The target is a lipocalin-like domain-containing protein from Flavobacteriaceae.

Target sequence: MKKLLLLLLTTFSLSCCNKDDDNPQTLPPATQTGAGTFACYVNGKPFIDNSGGFFNCFYQLVDGEYYFSIGGNDEDILPQNIYIQTQKRTISEGETLIFNEIADGNANAGAGFTLSITENYQSYTNTIYSGQLIITKLDFADNIVSGTFSFDILHPVTGEIIQIRDGRFDTIFTQ

Starting minibinder sequence: LPEEVIINNPQIFQVDGKRLIFFSVTVKDEDGKEERYTFYIKVPRDATDEEVYEAILEKLKELR

Backbone model:
Amino acid sequence: MKKLLLLLLTTFSLSCCNKDDDNPQTLPPATQTGAGTFACYVNGKPFIDNSGGFFNCFYQLVDGEYYFSIGGNDEDILPQNIYIQTQKRTISEGETLIFNEIADGNANAGAGFTLSITENYQSYTNTIYSGQLIITKLDFADNIVSGTFSFDILHPVTGEIIQIRDGRFDTIFTQ
Amino acid sequence: LPEEVIINNPQIFQVDGKRLIFFSVTVKDEDGKEERYTFYIKVPRDATDEEVYEAILEKLKELR
């Protein structure tokens, strides 16, 4: 048993995570129930929204075009927001979307990272630093949306690559 | 006492040279009763913070 535990710790250290002894690196499960969850790893460190699910999530038709957004915030550090957006396009349950640049006039999915509420330091995915979103549930009867995500992004100040991994959200959206 | 207006987590898109902004707004009256509104506005890209706030208040009048 002790050798097994040691082996697990060693293996997961190489993989950034382990699961055995209440590891704080464990994320909330990827559910599809409107649980109010947003979580991922940021360069191997847990990012878990701790607002209690009080984040702004919507999927709305505006002037003939669809807009989706969800953002998570980890309140235990400076306001560090991770945003996932689609503009000028529909989303569908089971769809995989490749992240790209969000800019005026495009019909894209993208993700962003905000480091400070007092400074407008924002970074977005682009053709070089990218990733994907999978919509795992989109239920208009109960207004539930869930998904999984991962992407790379440049730090808006240092220019270092930030790796967002094993991302998940599950919440109620405004229609 | 005047009503309090609390703006939560605006989500911003750039659309056709304008800002499309989605809001979650809480209005708290003098009795402590809260009403919550979710809505969007479109404003010029160069709109000032005061102009955005005025647009929020105008939208709230329409919804209430």

All structures and binding effects described here are computed, and none has been measured in an experiment.

## Candidate 1: F22L

In silico, F22L improves affinity over the starting design. On the binder's third strand, F22 lies against the target's F58, Q60, V62 and Y67, whereas leucine keeps only F58. Elsewhere, binder F13 leaves target F58, while binder loop residues N8 and N9 settle against target F54. The smaller hydrophobic side chain may let the binder seat better overall. This candidate becomes the current lead.

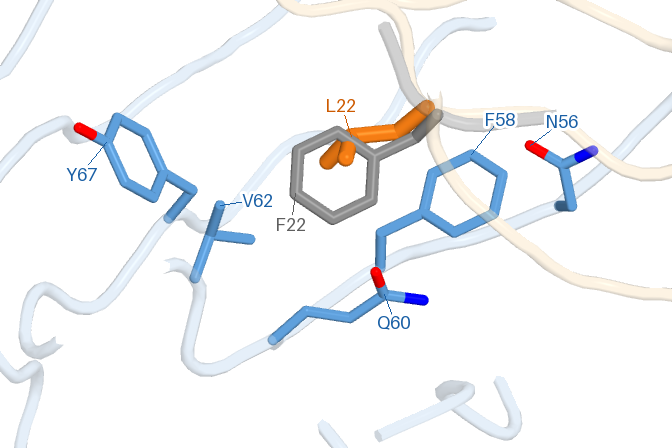
F22L, with the old side chain in gray, the new one in orange, and target residues N56, F58, Q60, V62 and Y67 in blue. Here and below, any dashes link polar atoms that lie close in one sampled model; some don't hold up in repeat predictions, and the text doesn't count them.

## Candidate 2: Q14S

If Q14S is tested, it should come out level with the current lead. This second-strand glutamine only grazes the target's Q87 and D104. Serine rests against D104, but the contact brings no apparent benefit, so Q14 stays.

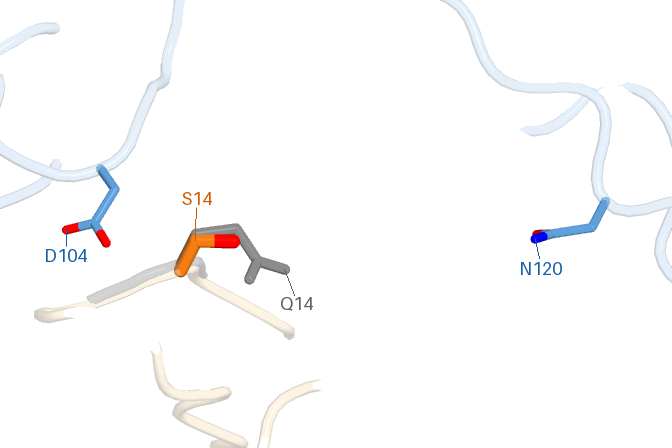
Q14S with target residues D104 and N120.

## Candidate 3: L22V

L22V is predicted to weaken binding sharply. Valine still meets the target's F58 and adds Q60, but the binder shifts, separating its N8 from target F54 and N56, and its F13 from target S69. Valine is shorter than leucine and branches closer to the backbone, so shape probably matters here alongside hydrophobicity. The current lead keeps L22.

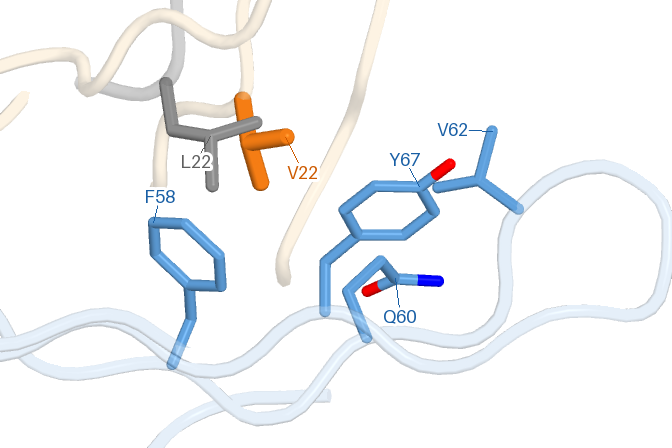
L22V with target residues F58, Q60, V62 and Y67.

## Candidate 4: Q11H

With Q11H included, the binder is expected to outbind the current lead. Glutamine at this second-strand position touches the target's F58 and hydrogen bonds to S69. Histidine preserves both interactions, adds a hydrogen bond to target N56 and reaches I70. Binder N9 also gains hydrogen bonds to N56.

A flat ring with polar nitrogens seems well suited to a patch that mixes hydrophobic and polar side chains. Q11H joins F22L in the current lead.

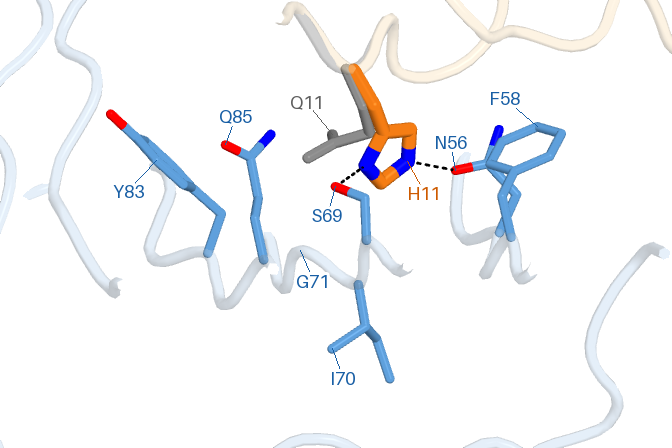
Q11H with target residues including N56, F58, S69 and I70.

## Candidate 5: L22K

Modeled against the target, L22K performs far worse than the current lead. Leucine sits against the target's F58, but the lysine variant cannot be placed reliably, so its contacts are unknown. One plausible explanation is the cost of burying a charge beside that aromatic ring. The substitution is dropped.

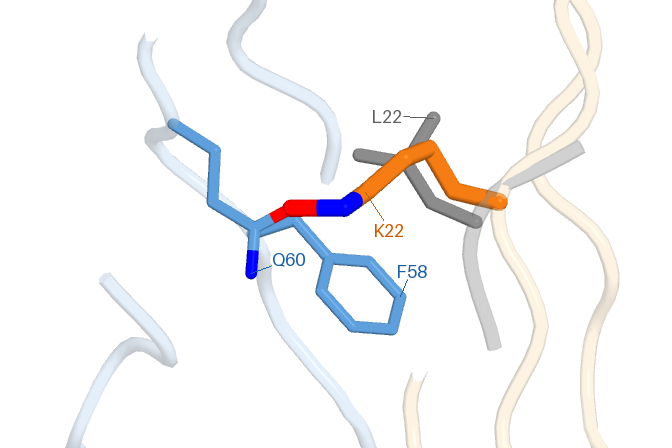
L22K with target residues F58 and Q60.

## Candidate 6: I7S

With I7S, computed affinity declines relative to the current lead. Both side chains at this first-strand position only brush the target's F54, so direct contact explains little. However, binder N8 and S24 lose hydrogen bonds to target N56, and binder N9 loses its bond to the backbone of target G71. Isoleucine may help hold the neighboring loop in place, and it is retained.

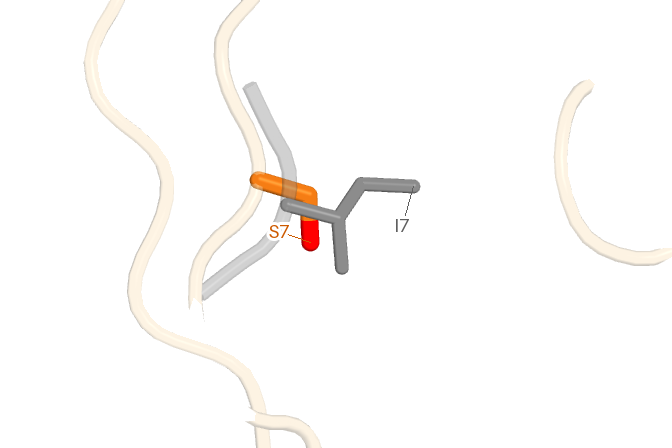
I7S, with no target residue close enough to be drawn.

## Candidate 7: H11V

In a binding test, H11V should finish far behind the current lead. Valine still touches the target's S69, but gives up histidine's hydrogen bonds to N56 and S69 and its packing with F58 and I70. Nearby, binder N9 loses contacts with target F54, N56 and G71. A short, nonpolar side chain apparently lacks both the reach and the chemistry for this patch, so H11 stays.

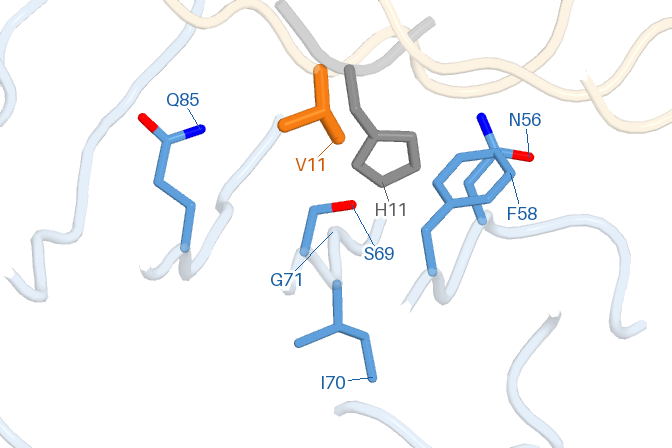
H11V with target residues including N56, F58, S69, I70 and G71.

## Candidate 8: F13M

F13M weakens predicted binding. From the second strand, phenylalanine spreads across the target's Y67, S69, Q85 and Q87. Methionine keeps these contacts except S69, and the binder moves on the surface. A new salt bridge between binder D16 and target K88 does not make up the difference. The rigid ring probably covers these target strands better than a flexible chain does, and F13 remains.

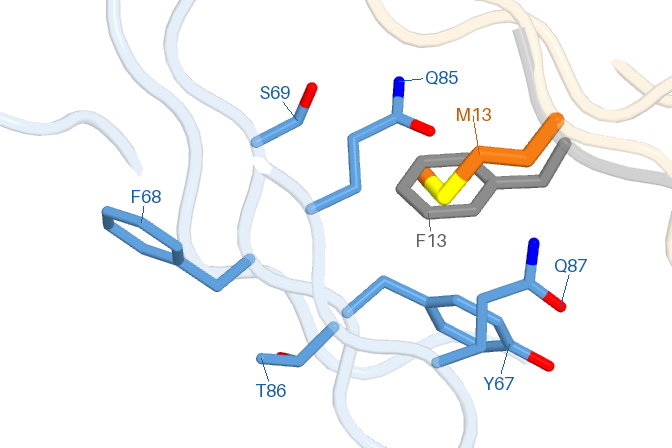
F13M with target residues including Y67, S69, Q85 and Q87.

## Candidate 9: K42R

A binder carrying K42R is expected to track the current lead closely. Lysine on the fourth strand forms a salt bridge with the target's D63, and arginine forms it too. Either positive side chain seems able to do the job, so the current lead keeps K42.

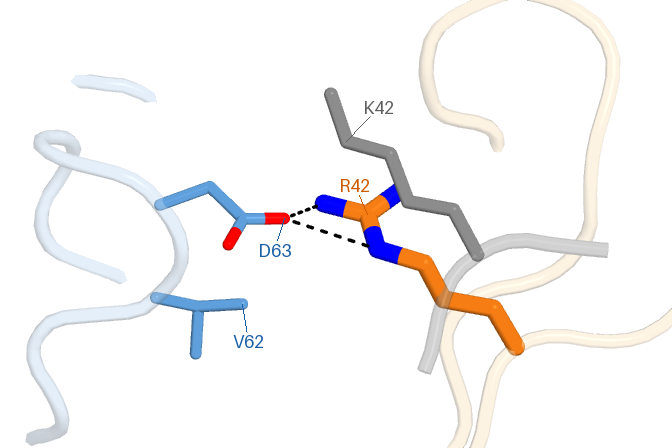
K42R with target residues V62 and D63.

## Candidate 10: R19E

In the model, R19E performs on par with the current lead. Neither side chain at this third-strand position makes lasting contact with the target, which likely explains why reversing the charge is tolerated. Elsewhere, some hydrogen bonds to target N56 disappear as binder N9 gains a backbone bond to target F54. The substitution is not carried forward.

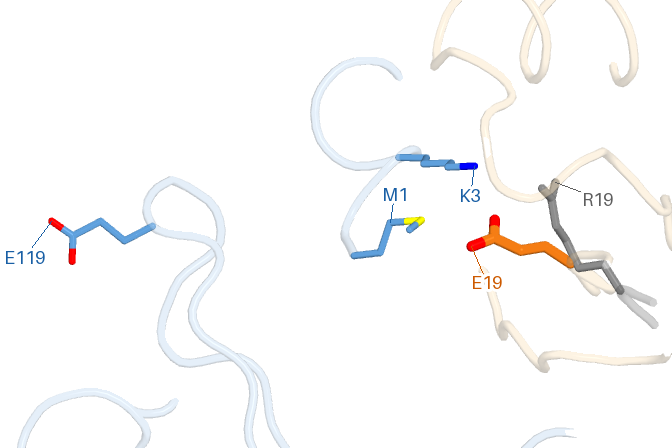
R19E with target residues M1, K3 and E119.

## Candidate 11: I7V

The computed affinity of the I7V variant is about the same as the current lead's. Like isoleucine, valine only skims the target's F54, and it adds faint contacts with L4 and L6. Taken with the serine result, this suggests that position 7 needs hydrophobic character, perhaps to support the binder's own fold. I7 stays.

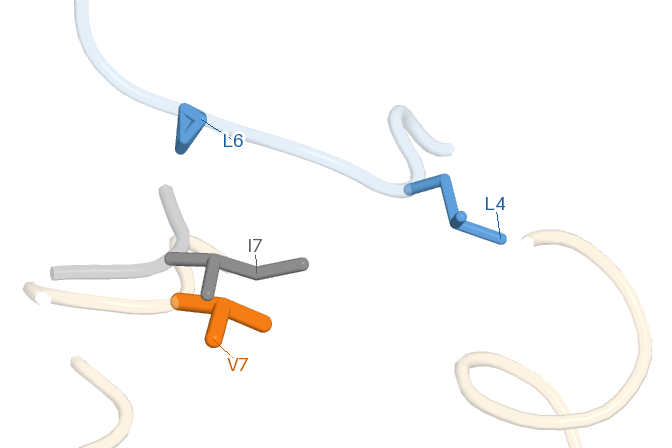
I7V with target residues L4 and L6.

## Candidate 12: D49N

If tested, D49N should roughly match the current lead. This aspartate in the binder's helix has only glancing contact with the target's T118 and E119, and asparagine has no consistent partner there. Although the binder shifts, the negative charge seems to contribute little. The current lead is unchanged.

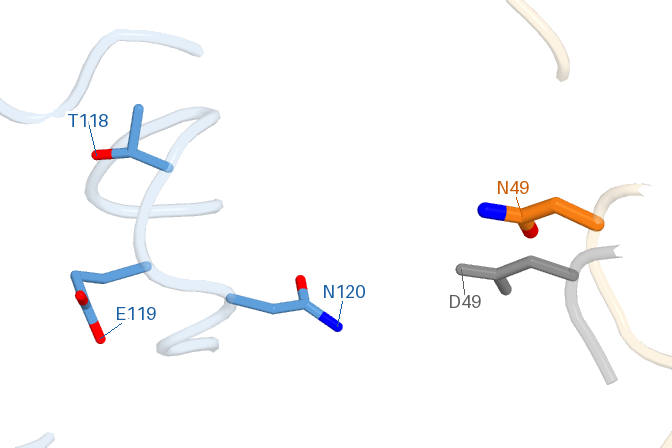
D49N with target residues T118, E119 and N120.

## Candidate 13: F23Q

F23Q is predicted to strengthen binding. On the third strand, phenylalanine only grazes the target's N56 and F58, and glutamine only grazes F58. In the binder's loop, N9 gains a backbone-to-backbone hydrogen bond with target F54, while N8 and N9 give up some hydrogen bonding to target N56 and G71.

These contacts do not clearly explain the gain, which may be an indirect effect on how the loop sits. F23Q joins F22L and Q11H in the current lead.

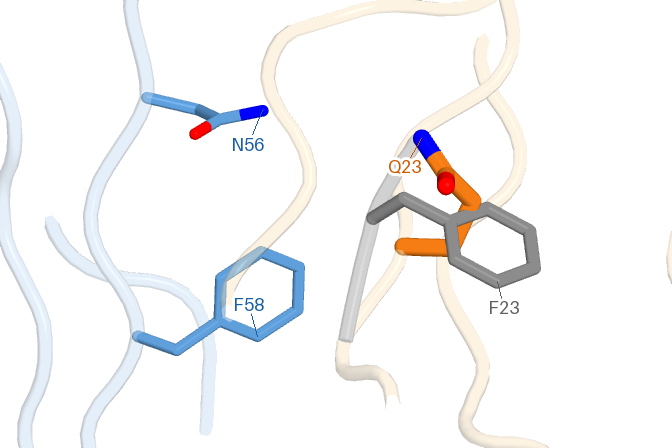
F23Q with target residues N56 and F58.

## Candidate 14: Q14R

With Q14R, predicted binding stays close to that of the current lead. Arginine, like glutamine, makes only slight contact with the target's Q87 and D104, and no salt bridge forms despite the nearby negative charge. Since serine is also tolerated, this position appears to be permissive. Q14 is kept.

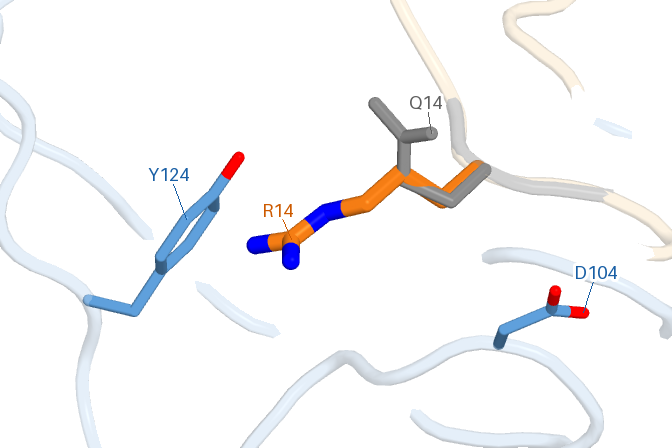
Q14R with target residues D104 and Y124.

## Candidate 15: K42I

Against the target, K42I is predicted to perform far worse than the current lead. Isoleucine hardly reaches the target's D63 and cannot replace lysine's salt bridge. Binder N9 also loses its backbone bond to target F54, and new contacts from binder I6, N8 and S24 do not compensate. Given that arginine is tolerated, the missing positive charge is the likely cause. K42 stays.

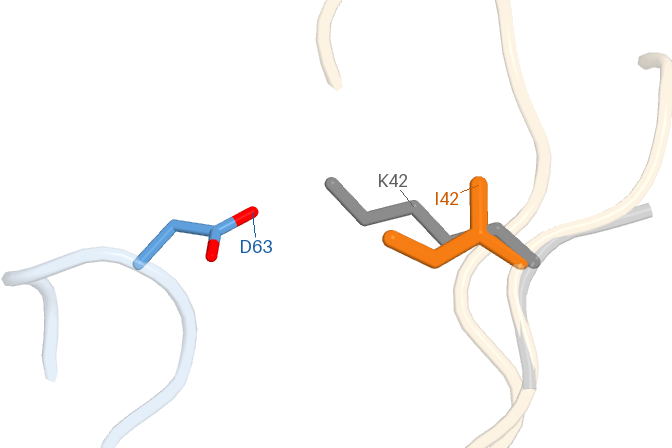
K42I with target residue D63, the old binder laid onto the new pose.

## Candidate 16: V15Y

In silico, V15Y has an affinity on par with the current lead's. Valine on the second strand rests against the target's Y67. Tyrosine keeps that contact, extends to V62 and hydrogen bonds to D63. The added contacts bring no clear gain, perhaps because accommodating the larger side chain has a cost of its own. V15 remains.

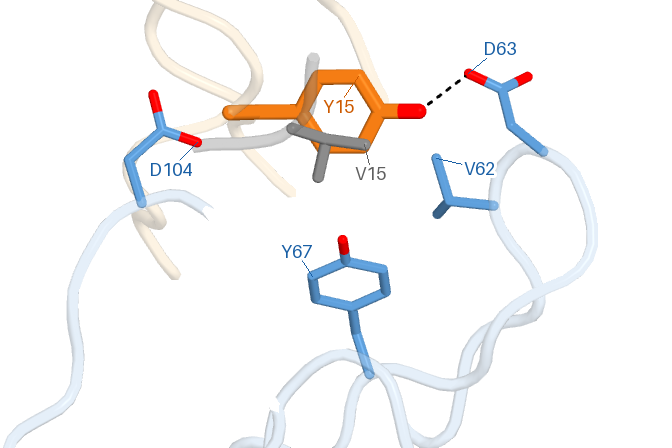
V15Y with target residues V62, D63, Y67 and D104.

## The final design

The best design overall is candidate 13, which combines Q11H, F22L and F23Q. It is predicted to bind far better than the starting design, and its interface is modeled with confidence.

Final sequence: LPEEVIINNPHIFQVDGKRLILQSVTVKDEDGKEERYTFYIKVPRDATDEEVYEAILEKLKELR

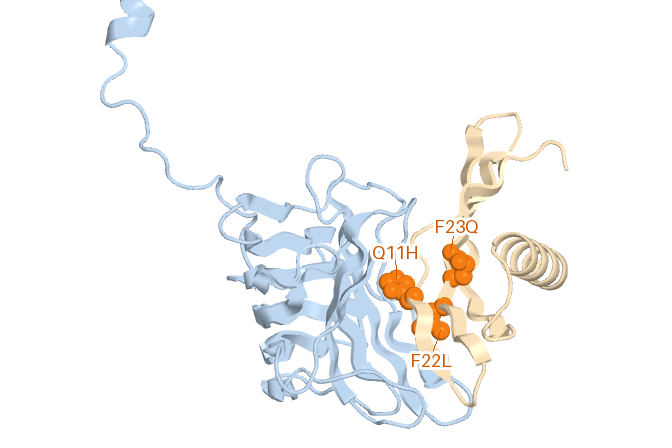
The whole final complex, with the target in pale blue, the binder in pale orange and the Q11H, F22L and F23Q side chains as orange spheres.

## What this target wants from a binder

The predictions favor a binder whose strands cover the target's surface around F58, Y67 and S69. Binder position 11 does best with histidine, which packs against target F58 and I70 while hydrogen bonding to N56 and S69. Position 13 prefers phenylalanine to methionine, position 22 prefers leucine against target F58, and position 42 calls for lysine or arginine opposite target D63.

Around this center, the binder's N8 and N9 loop meets target F54, and binder V15, L20 and Y40 cover the patch formed by target V62 and Y67. Two binder positions with little direct contact also matter in the models: position 7 favors isoleucine or valine over serine, and position 23 favors glutamine over phenylalanine.

The substitutions the predictions most strongly disfavor are valine at 11, valine or lysine at 22, and isoleucine at 42. Those tried at 14, 15, 19 and 49 make little difference. Extra contacts alone are a poor guide on this surface, where predicted binding seems to depend more on matching shape and chemistry at a few key positions.